# Fitting a nanobody to an HTH family transcriptional regulator

The site on this HTH family transcriptional regulator posed a mixed chemical problem. Hydrophobic side chains on its strands lay beside charged and polar groups on helices and loops, so a binder had to cover the greasy surface without leaving buried polar groups unpaired. All structures and binding effects here were computed, not measured, and may be mistaken.

Target sequence: MSAKKSFRPKILQTIRQANDNGDAAAAFYEDRRKWAEYLVAMPGLSDRAFRVGYWLSRRMNGDDKCCWYSVPGIAERMGKSERSIRYGIAELRERNVLIVIEEKGKQNCYFLHAPFM

Starting nanobody: DVQLVESGGGLVQAGGSLRVSCAASGRTPSIILVGWFRQAPGKEREFVAAILWYYGITYYADSVKGRFTISRDSAKNTVYLQMNSLKPEDTAVYYCAAIVKFRTIRPPDESYYDYWGQGTQVTVSS

Predicted structure:
């Protein structure tokens, strides 16, 4: 179980109440597994992007279905430079496998994406 | 290409309720997020609500929070906006819009939305 940072976005509170169904959580964990396999098989995906993506995916659970971290926070926890994290995230976004939602003055929210989703 | 068609607009008395719908067709698997915007006469278009297509996570403008509910029927490729406790200031043309391009997204920012419907008129009488 990944630890969450100090702030849970307001909009996730609404989804958590609606998604406390065990079937929804199981479906998410299956999608997370398939997502990782999709990345493993992706030609040309850099090791850096894969590591960042996998790290983020493991912080997502079946209730939230996303995670939230600042780039500095990811960098610190992974022992990487902020630049390396930004490049990894950008590559994942360019490959259409990561949805990034920004709110002014807040941490980014990250969601997985793949053609089967 | 995605096509969006709004329906369900009309005239309603203050305090009343109305549900508007946004039916999506075409390349609907490419939709990341659907949002509702509204534009009153003489005013700029403003964000109302949005929903992540796959995840169902919702976003609301402060002015409608607690009164409006956005939802999705996955079987029908349709997004709904249930509007309760309507006020005369809710009078506007309501547009649905979809994001399909991958980039960092800010749901209230209309510049991220790639496809737009034609709009449906909602009029709230006092």
């Amino acid at each position: 179980m990944s630890a969450k940072k100090s702030f849970r976005p307001k909009i996730l509170q609404t989804i958590r109440q609606a998604n406390d169904n065990g079937d929804a959580a199981a479906a998410f964990y299956e999608d997370r597994r398939k997502w990782a396999e999709y990345l493993v098989a992706m030609p040309g995906l850099s090791d850096r992007a894969f590591r960042v993506g996998y790290w983020l995916s493991r912080r997502m659970n079946g209730d939230d279905k996303c995670c939230w971290y600042s780039v500095p926070g990811i960098a610190e926890r992974m022992g990487k430079s902020e630049r390396s994290i930004r490049y990894g995230i950008a590559e994942l976004r360019e490959r259409n496998v990561l949805i990034v939602i920004e709110e002014k003055g807040k941490q980014n929210c990250y969601f997985l994406h793949a053609p089967f989703m | 290409d995605v096509q969006l068609v709004e329906s369900g607009g009309g005239l309603v008395q203050a305090g009343g309720s109305l549900r508007v719908s946004c039916a999506a067709s075409g390349r609907t698997p490419s939709i990341i997020l659907v949002g509702w915007f509204r534009q009153a006469p003489g005013k700029e278009r403003e964000f109302v609500a949005a929903i992540l297509w796959y995840y169902g996570i919702t976003y609301y403008a402060d002015s409608v929070k607690g009164r409006f509910t956005i939802s999705r029927d996955s079987a029908k490729n349709t997004v709904y906006l249930q509007m309760n406790s309507l006020k005369p200031e809710d009078t506007a043309v309501y547009y649905c819009a979809a994001i399909v391009k991958f980039r960092t997204i800010r749901p209230p920012d209309e510049s991220y939305y790639d496809y737009w419907g034609q709009g449906t008129q909602v009029t709230v009488s006092s």

Numbering runs sequentially along each chain, not by an antibody scheme. Every mutation was in the binder, and each trial began from the parent sequence, meaning the best design up to that point.

## Trial 1: L52H

When the binder took on L52H, the result was a large predicted loss of binding. L52 in CDR2 had rested against the target's I101 and F111. Histidine held neither contact and the pose shifted, probably because a polar ring suited this hydrophobic patch poorly. Leucine stayed.

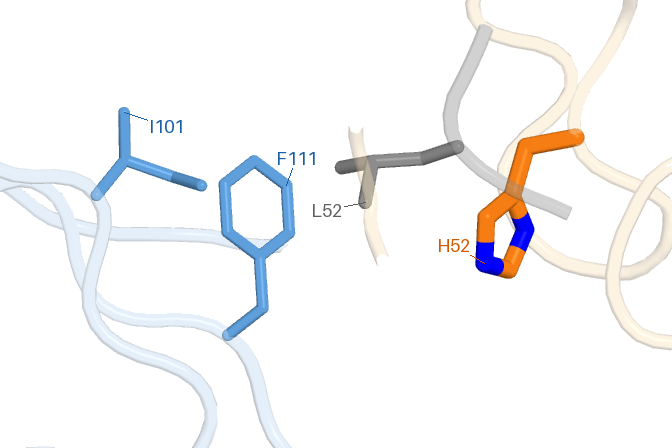
L52H near target I101 and F111, with the old side chain gray, the new one orange and target residues blue. In every panel, a dashed line is a polar contact in that particular model; the discussion ignores those that don't recur across predictions.

## Trial 2: P29D

If I had to sum up the prediction for P29D in a word, it would be better. Neither proline nor aspartate at this CDR1 position made a lasting target contact, so the contacts did not explain the gain. P29D entered the parent sequence.

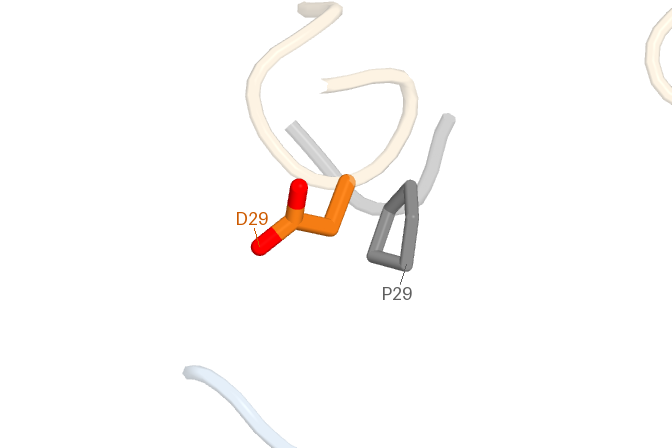
P29D, with no target residue near enough to draw.

## Trial 3: Y54W/P107A

Under Y54W/P107A, predicted affinity moved downward. Y54 in CDR2 had hydrogen-bonded to target D31 and touched M117, whereas tryptophan leaned on target H113. In CDR3, alanine gave up proline's contact with target I101. Either loss could have mattered, and the pair was dropped.

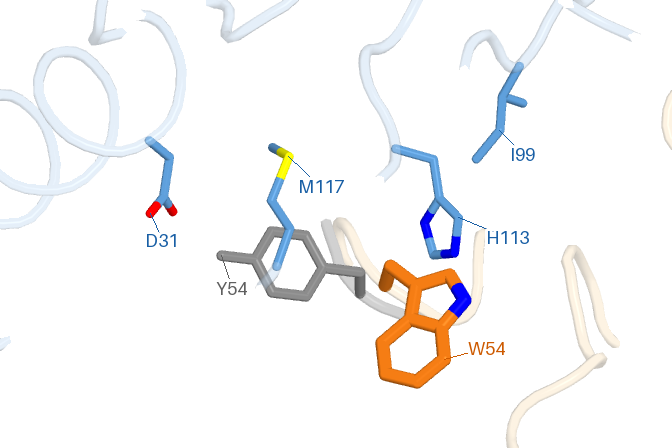
Y54W with target D31, I99, H113 and M117.

## Trial 4: I32F/Y59R

The I32F/Y59R variant was predicted to bind far less tightly than the parent sequence. Phenylalanine in CDR1 kept the contact with target I99 and added H113, but arginine in CDR2 lost tyrosine's packing against target I11 and I101. Crowding by the ring or a charge near hydrophobic residues may have been responsible. Neither mutation was kept.

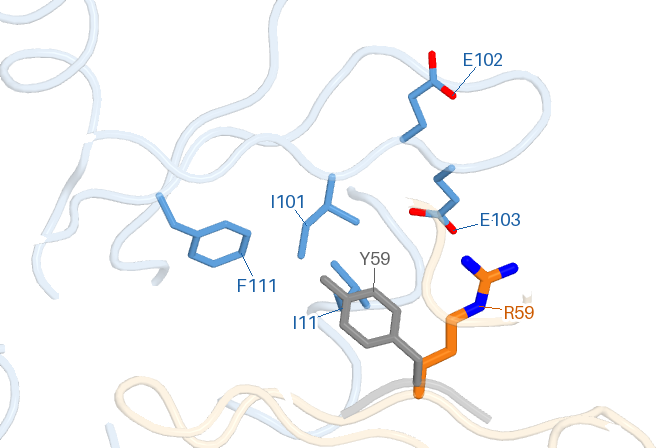
Y59R with target I11, I101, E102, E103 and F111.

## Trial 5: L52N

Modelling placed L52N far below the parent sequence. Asparagine only grazed target I101 and F111, where leucine had packed, and binder Y54 lost its hydrogen bond to target D31. Asparagine is roughly leucine's shape but polar, so this result and L52H together suggested a need for a nonpolar side chain. Leucine again stayed.

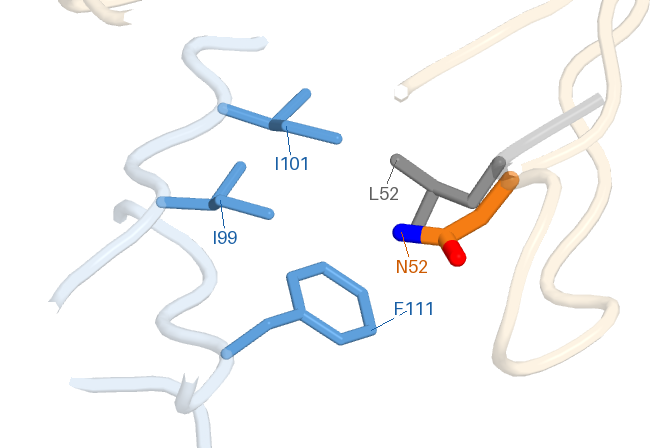
L52N with target I99, I101 and F111.

## Trial 6: I105W

In the I105W variant, predicted recognition of the target was poorer. I105 in CDR3 had formed backbone-to-backbone hydrogen bonds with target V100 and E102, as paired strands do. Tryptophan made no stable contact, and the binder shifted. Its bulk may have disturbed the pairing, since even backbone bonds depend on the side chain fitting. Isoleucine was retained.

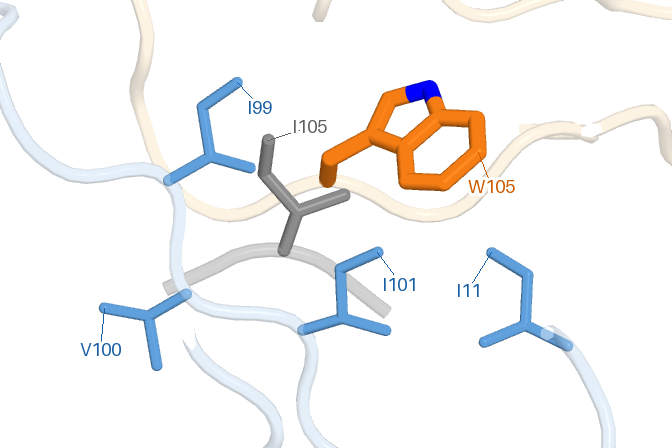
I105W with target I11, I99, V100 and I101.

## Trial 7: P107V

Giving the binder P107V brought a predicted improvement in binding. Valine sat against target I101 just as proline had, while binder Y59 lost its contact with that residue. The contacts offered no clear reason for the gain, though a branched side chain or a freer backbone may have fitted better. P107V joined P29D in the parent sequence.

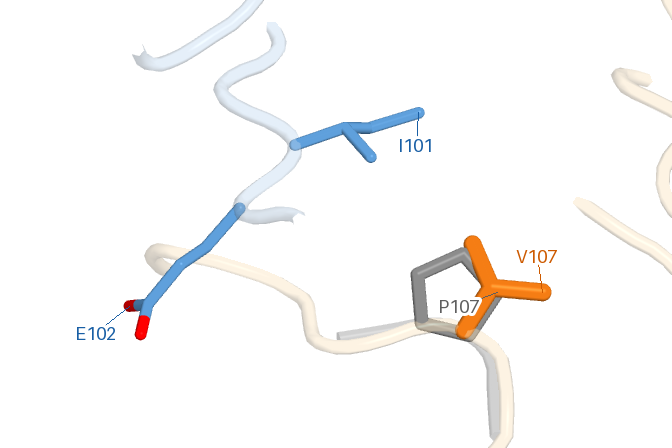
P107V with target I101 and E102.

## Trial 8: L52F/F102Y

In brief, the prediction for L52F/F102Y was much worse. F52 kept target I101 and F111 and also reached I11. In CDR3, Y102 retained phenylalanine's contacts with target R93, N96, I99 and H113, adding a hydrogen bond to H113 but losing L98. The new contacts may have come at the price of crowding, and the pair was discarded.

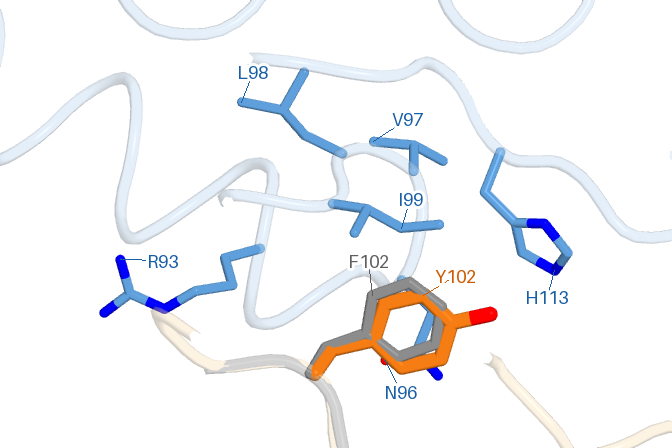
F102Y with target R93, N96, L98, I99 and H113.

## Trial 9: F102L/I105W

With F102L/I105W, computed affinity fell sharply. L102 kept most of phenylalanine's partners but no longer reached target R93. W105 lay against target I99 and I101 and kept the backbone bond to E102, while losing the one to V100. Tryptophan had again coincided with disrupted backbone pairing, although leucine could have shared the blame. Neither was carried forward.

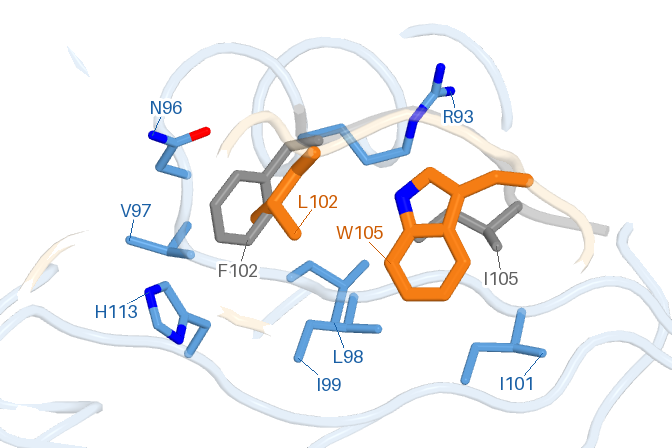
F102L/I105W with target R93, N96, L98, I99, I101 and H113.

## Trial 10: E110P

The E110P variant was predicted to bind about as tightly as the parent sequence. Neither residue at this CDR3 position engaged the target steadily, which probably explained why removing a charge and restricting the backbone mattered so little. Glutamate stayed.

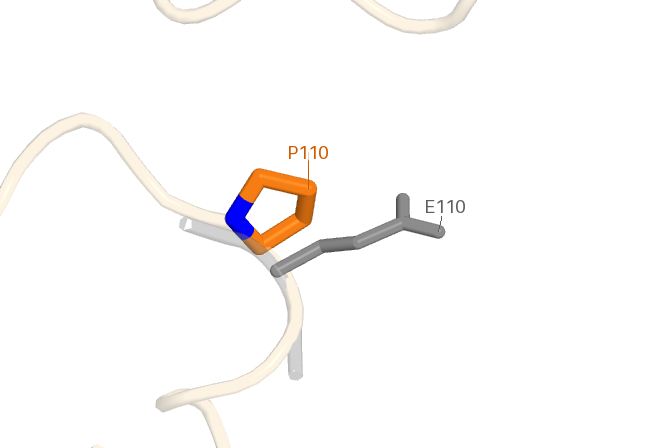
E110P, with no target residue close enough to show.

## Trial 11: Y55N

The calculation put Y55N far below the parent sequence. Y55 in CDR2 had packed against target K65, F111 and M117 and hydrogen-bonded to the backbone of L112. Asparagine merely brushed target K65 and F111, apparently too short to fill the space. Binder L52 and Y54 also lost contacts, and the mutation was rejected.

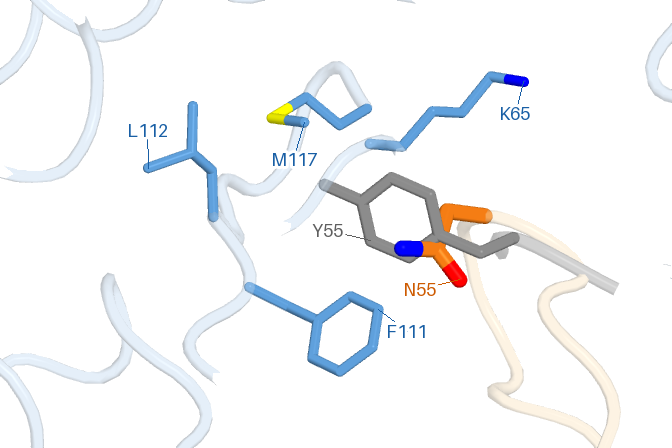
Y55N with target K65, F111, L112 and M117.

## Trial 12: Y59F

In the Y59F variant, predicted recognition was essentially intact. Phenylalanine touched target I11 as tyrosine had, suggesting that the hydroxyl contributed little here. With no clear gain, the parent sequence kept tyrosine.

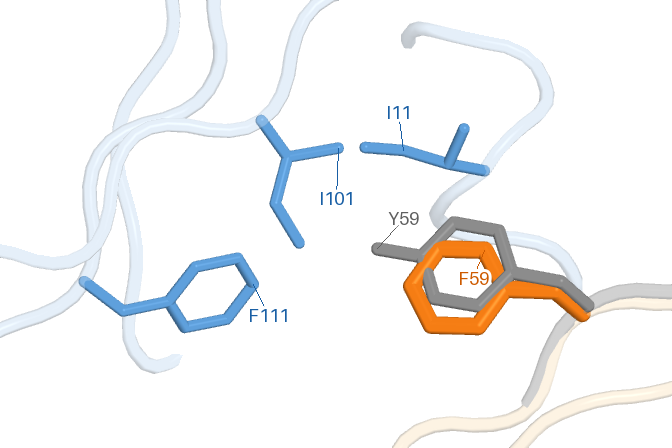
Y59F with target I11, I101 and F111.

## Trial 13: R106F

Introducing R106F produced little change in predicted binding. Arginine in CDR3 had lain against target E102, whereas phenylalanine met target K104. The pose shifted and binder Y59 regained target I101, so the new contacts may have offset the old one. The mutation was not adopted.

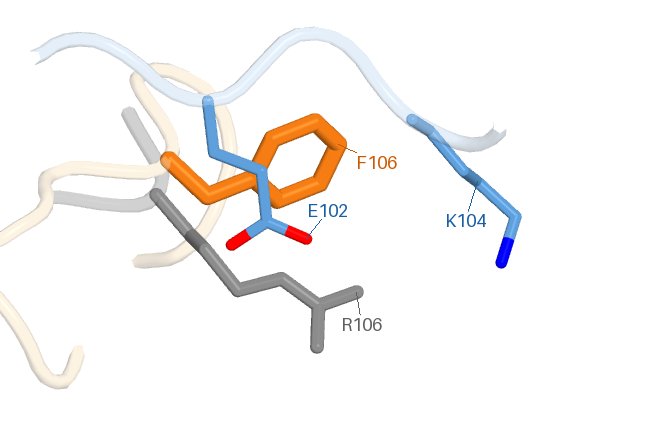
R106F with target E102 and K104.

## Trial 14: I57T/V107P

My word for the computed effect of I57T/V107P would be neutral. Threonine in CDR2 kept isoleucine's contact with target F111 but lost I15, while the restored proline still met target I101. Binder Y59 and I105 also gained contacts with that isoleucine. Since valine had earlier beaten proline, I57T may have compensated, but it was never tried alone. The parent sequence was unchanged.

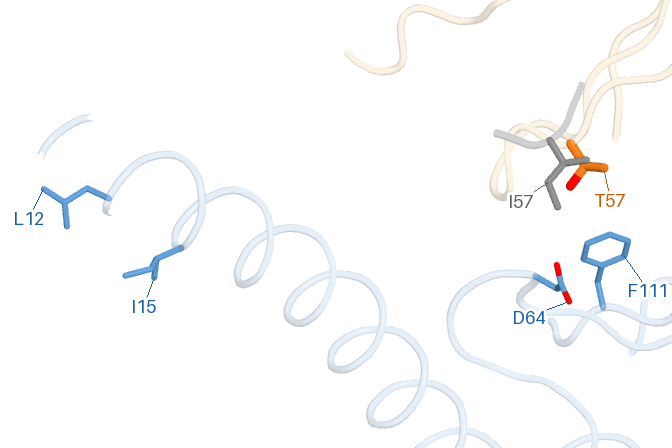
I57T with target L12, I15, D64 and F111.

## Trial 15: Y55W/T104I

Under Y55W/T104I, predicted affinity moved upward. Tryptophan preserved tyrosine's contacts, including the hydrogen bond to the target's L112 backbone, and added packing against target F28, D31 and L112. An indole offers a broader face while still carrying a hydrogen-bond donor, which plausibly suited this spot.

In CDR3, I104 kept threonine's contacts with target V100 and E102 and also reached R93. Either mutation could have driven the gain, and both entered the parent sequence.

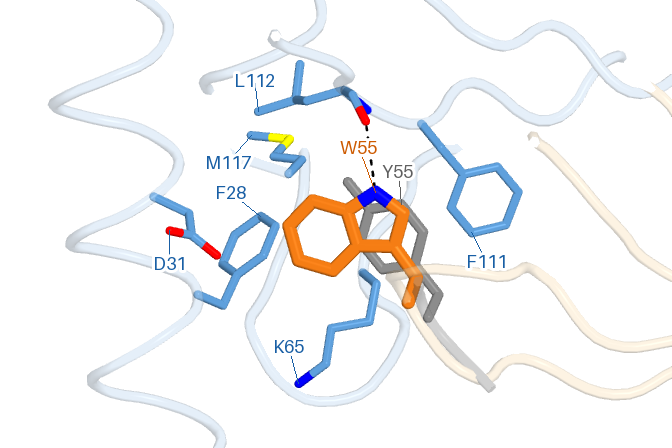
Y55W with target F28, D31, K65, F111, L112 and M117.

## Trial 16: R106K

The modelled R106K complex held about as tightly as that of the parent sequence. Lysine kept arginine's packing against target E102 and added a salt bridge to it. Such bridges often yield little at a surface, because both charges must give up some contact with water, and that may have applied here. Arginine stayed.

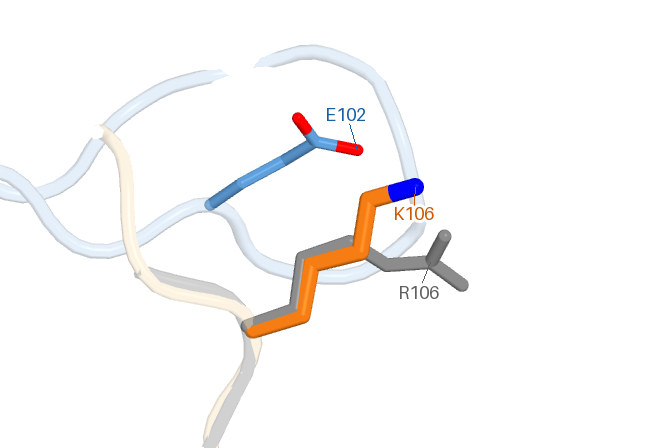
R106K with target E102.

## Trial 17: F102H/I104T

The prediction ranked F102H/I104T below the parent sequence. Histidine stayed against target R93, N96 and H113, but lost the packing with L98 and I99 and the backbone hydrogen bond to R93. Threonine replaced isoleucine's packing against target R93 with a hydrogen bond. Reduced nonpolar contact at either position was a possible cause, and the pair was dropped.

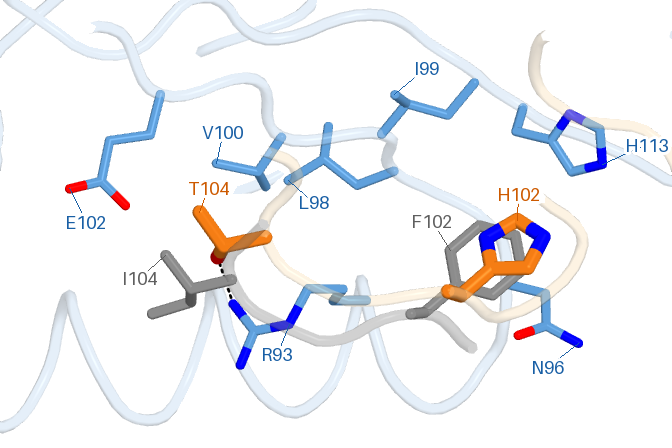
F102H/I104T with target R93, N96, L98, I99, V100, E102 and H113.

## Trial 18: Y59W/F102N

In the Y59W/F102N variant, predicted recognition was about the same. W59 touched target I101 as tyrosine had. N102 gave up much of phenylalanine's packing, but hydrogen-bonded to target N96 and to the backbone of R93 and L98. Those bonds may have substituted for the ring's contacts, although W59 could also have compensated. The parent sequence was retained.

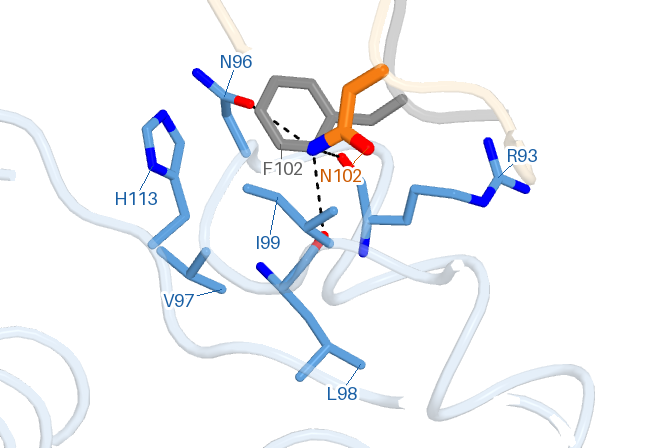
F102N with target R93, N96, L98, I99 and H113.

## The final design: P29D/Y55W/T104I/P107V

The best design overall came from trial 15. It was predicted to bind far better than the starting nanobody, and its interface was modelled with confidence.

Final sequence: DVQLVESGGGLVQAGGSLRVSCAASGRTDSIILVGWFRQAPGKEREFVAAILWYWGITYYADSVKGRFTISRDSAKNTVYLQMNSLKPEDTAVYYCAAIVKFRIIRVPDESYYDYWGQGTQVTVSS

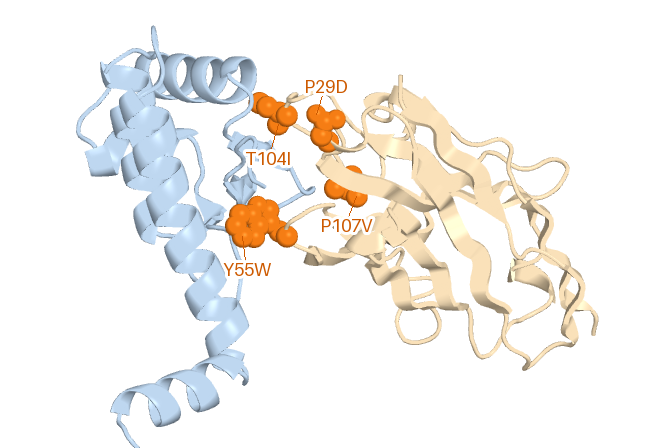
The final complex, with the target pale blue, the binder pale orange and side chains that differ from the start as orange spheres.

## What this target wants from a binder

The predictions favored a hydrophobic CDR2 over the target's I101 and F111. Leucine did best at binder position 52, and position 55 favored a large aromatic able to hydrogen-bond to the target's L112 backbone. Binder Y54 supplied a hydrogen bond to target D31, with I57, an aromatic at 59 and I32 in CDR1 adding packing around it.

In CDR3, the predictions favored isoleucine at 105, its backbone paired with target V100 and E102, and valine at 107 against target I101. Binder F102 covered the stretch from target R93 to I99, though asparagine was tolerated there alongside Y59W. Binder I104 belonged to the best combination but was never isolated. Positions 106 and 110 accepted the mutations tried, and aspartate at 29 helped without an evident contact.

The predictions argued against polar residues at 52, a short polar side chain at 55 and tryptophan at 105. Arginine at 59, phenylalanine at 32 or 52, tryptophan at 54, alanine at 107, and tyrosine, leucine or histidine at 102 appeared only in losing pairs, so the case against each was less certain.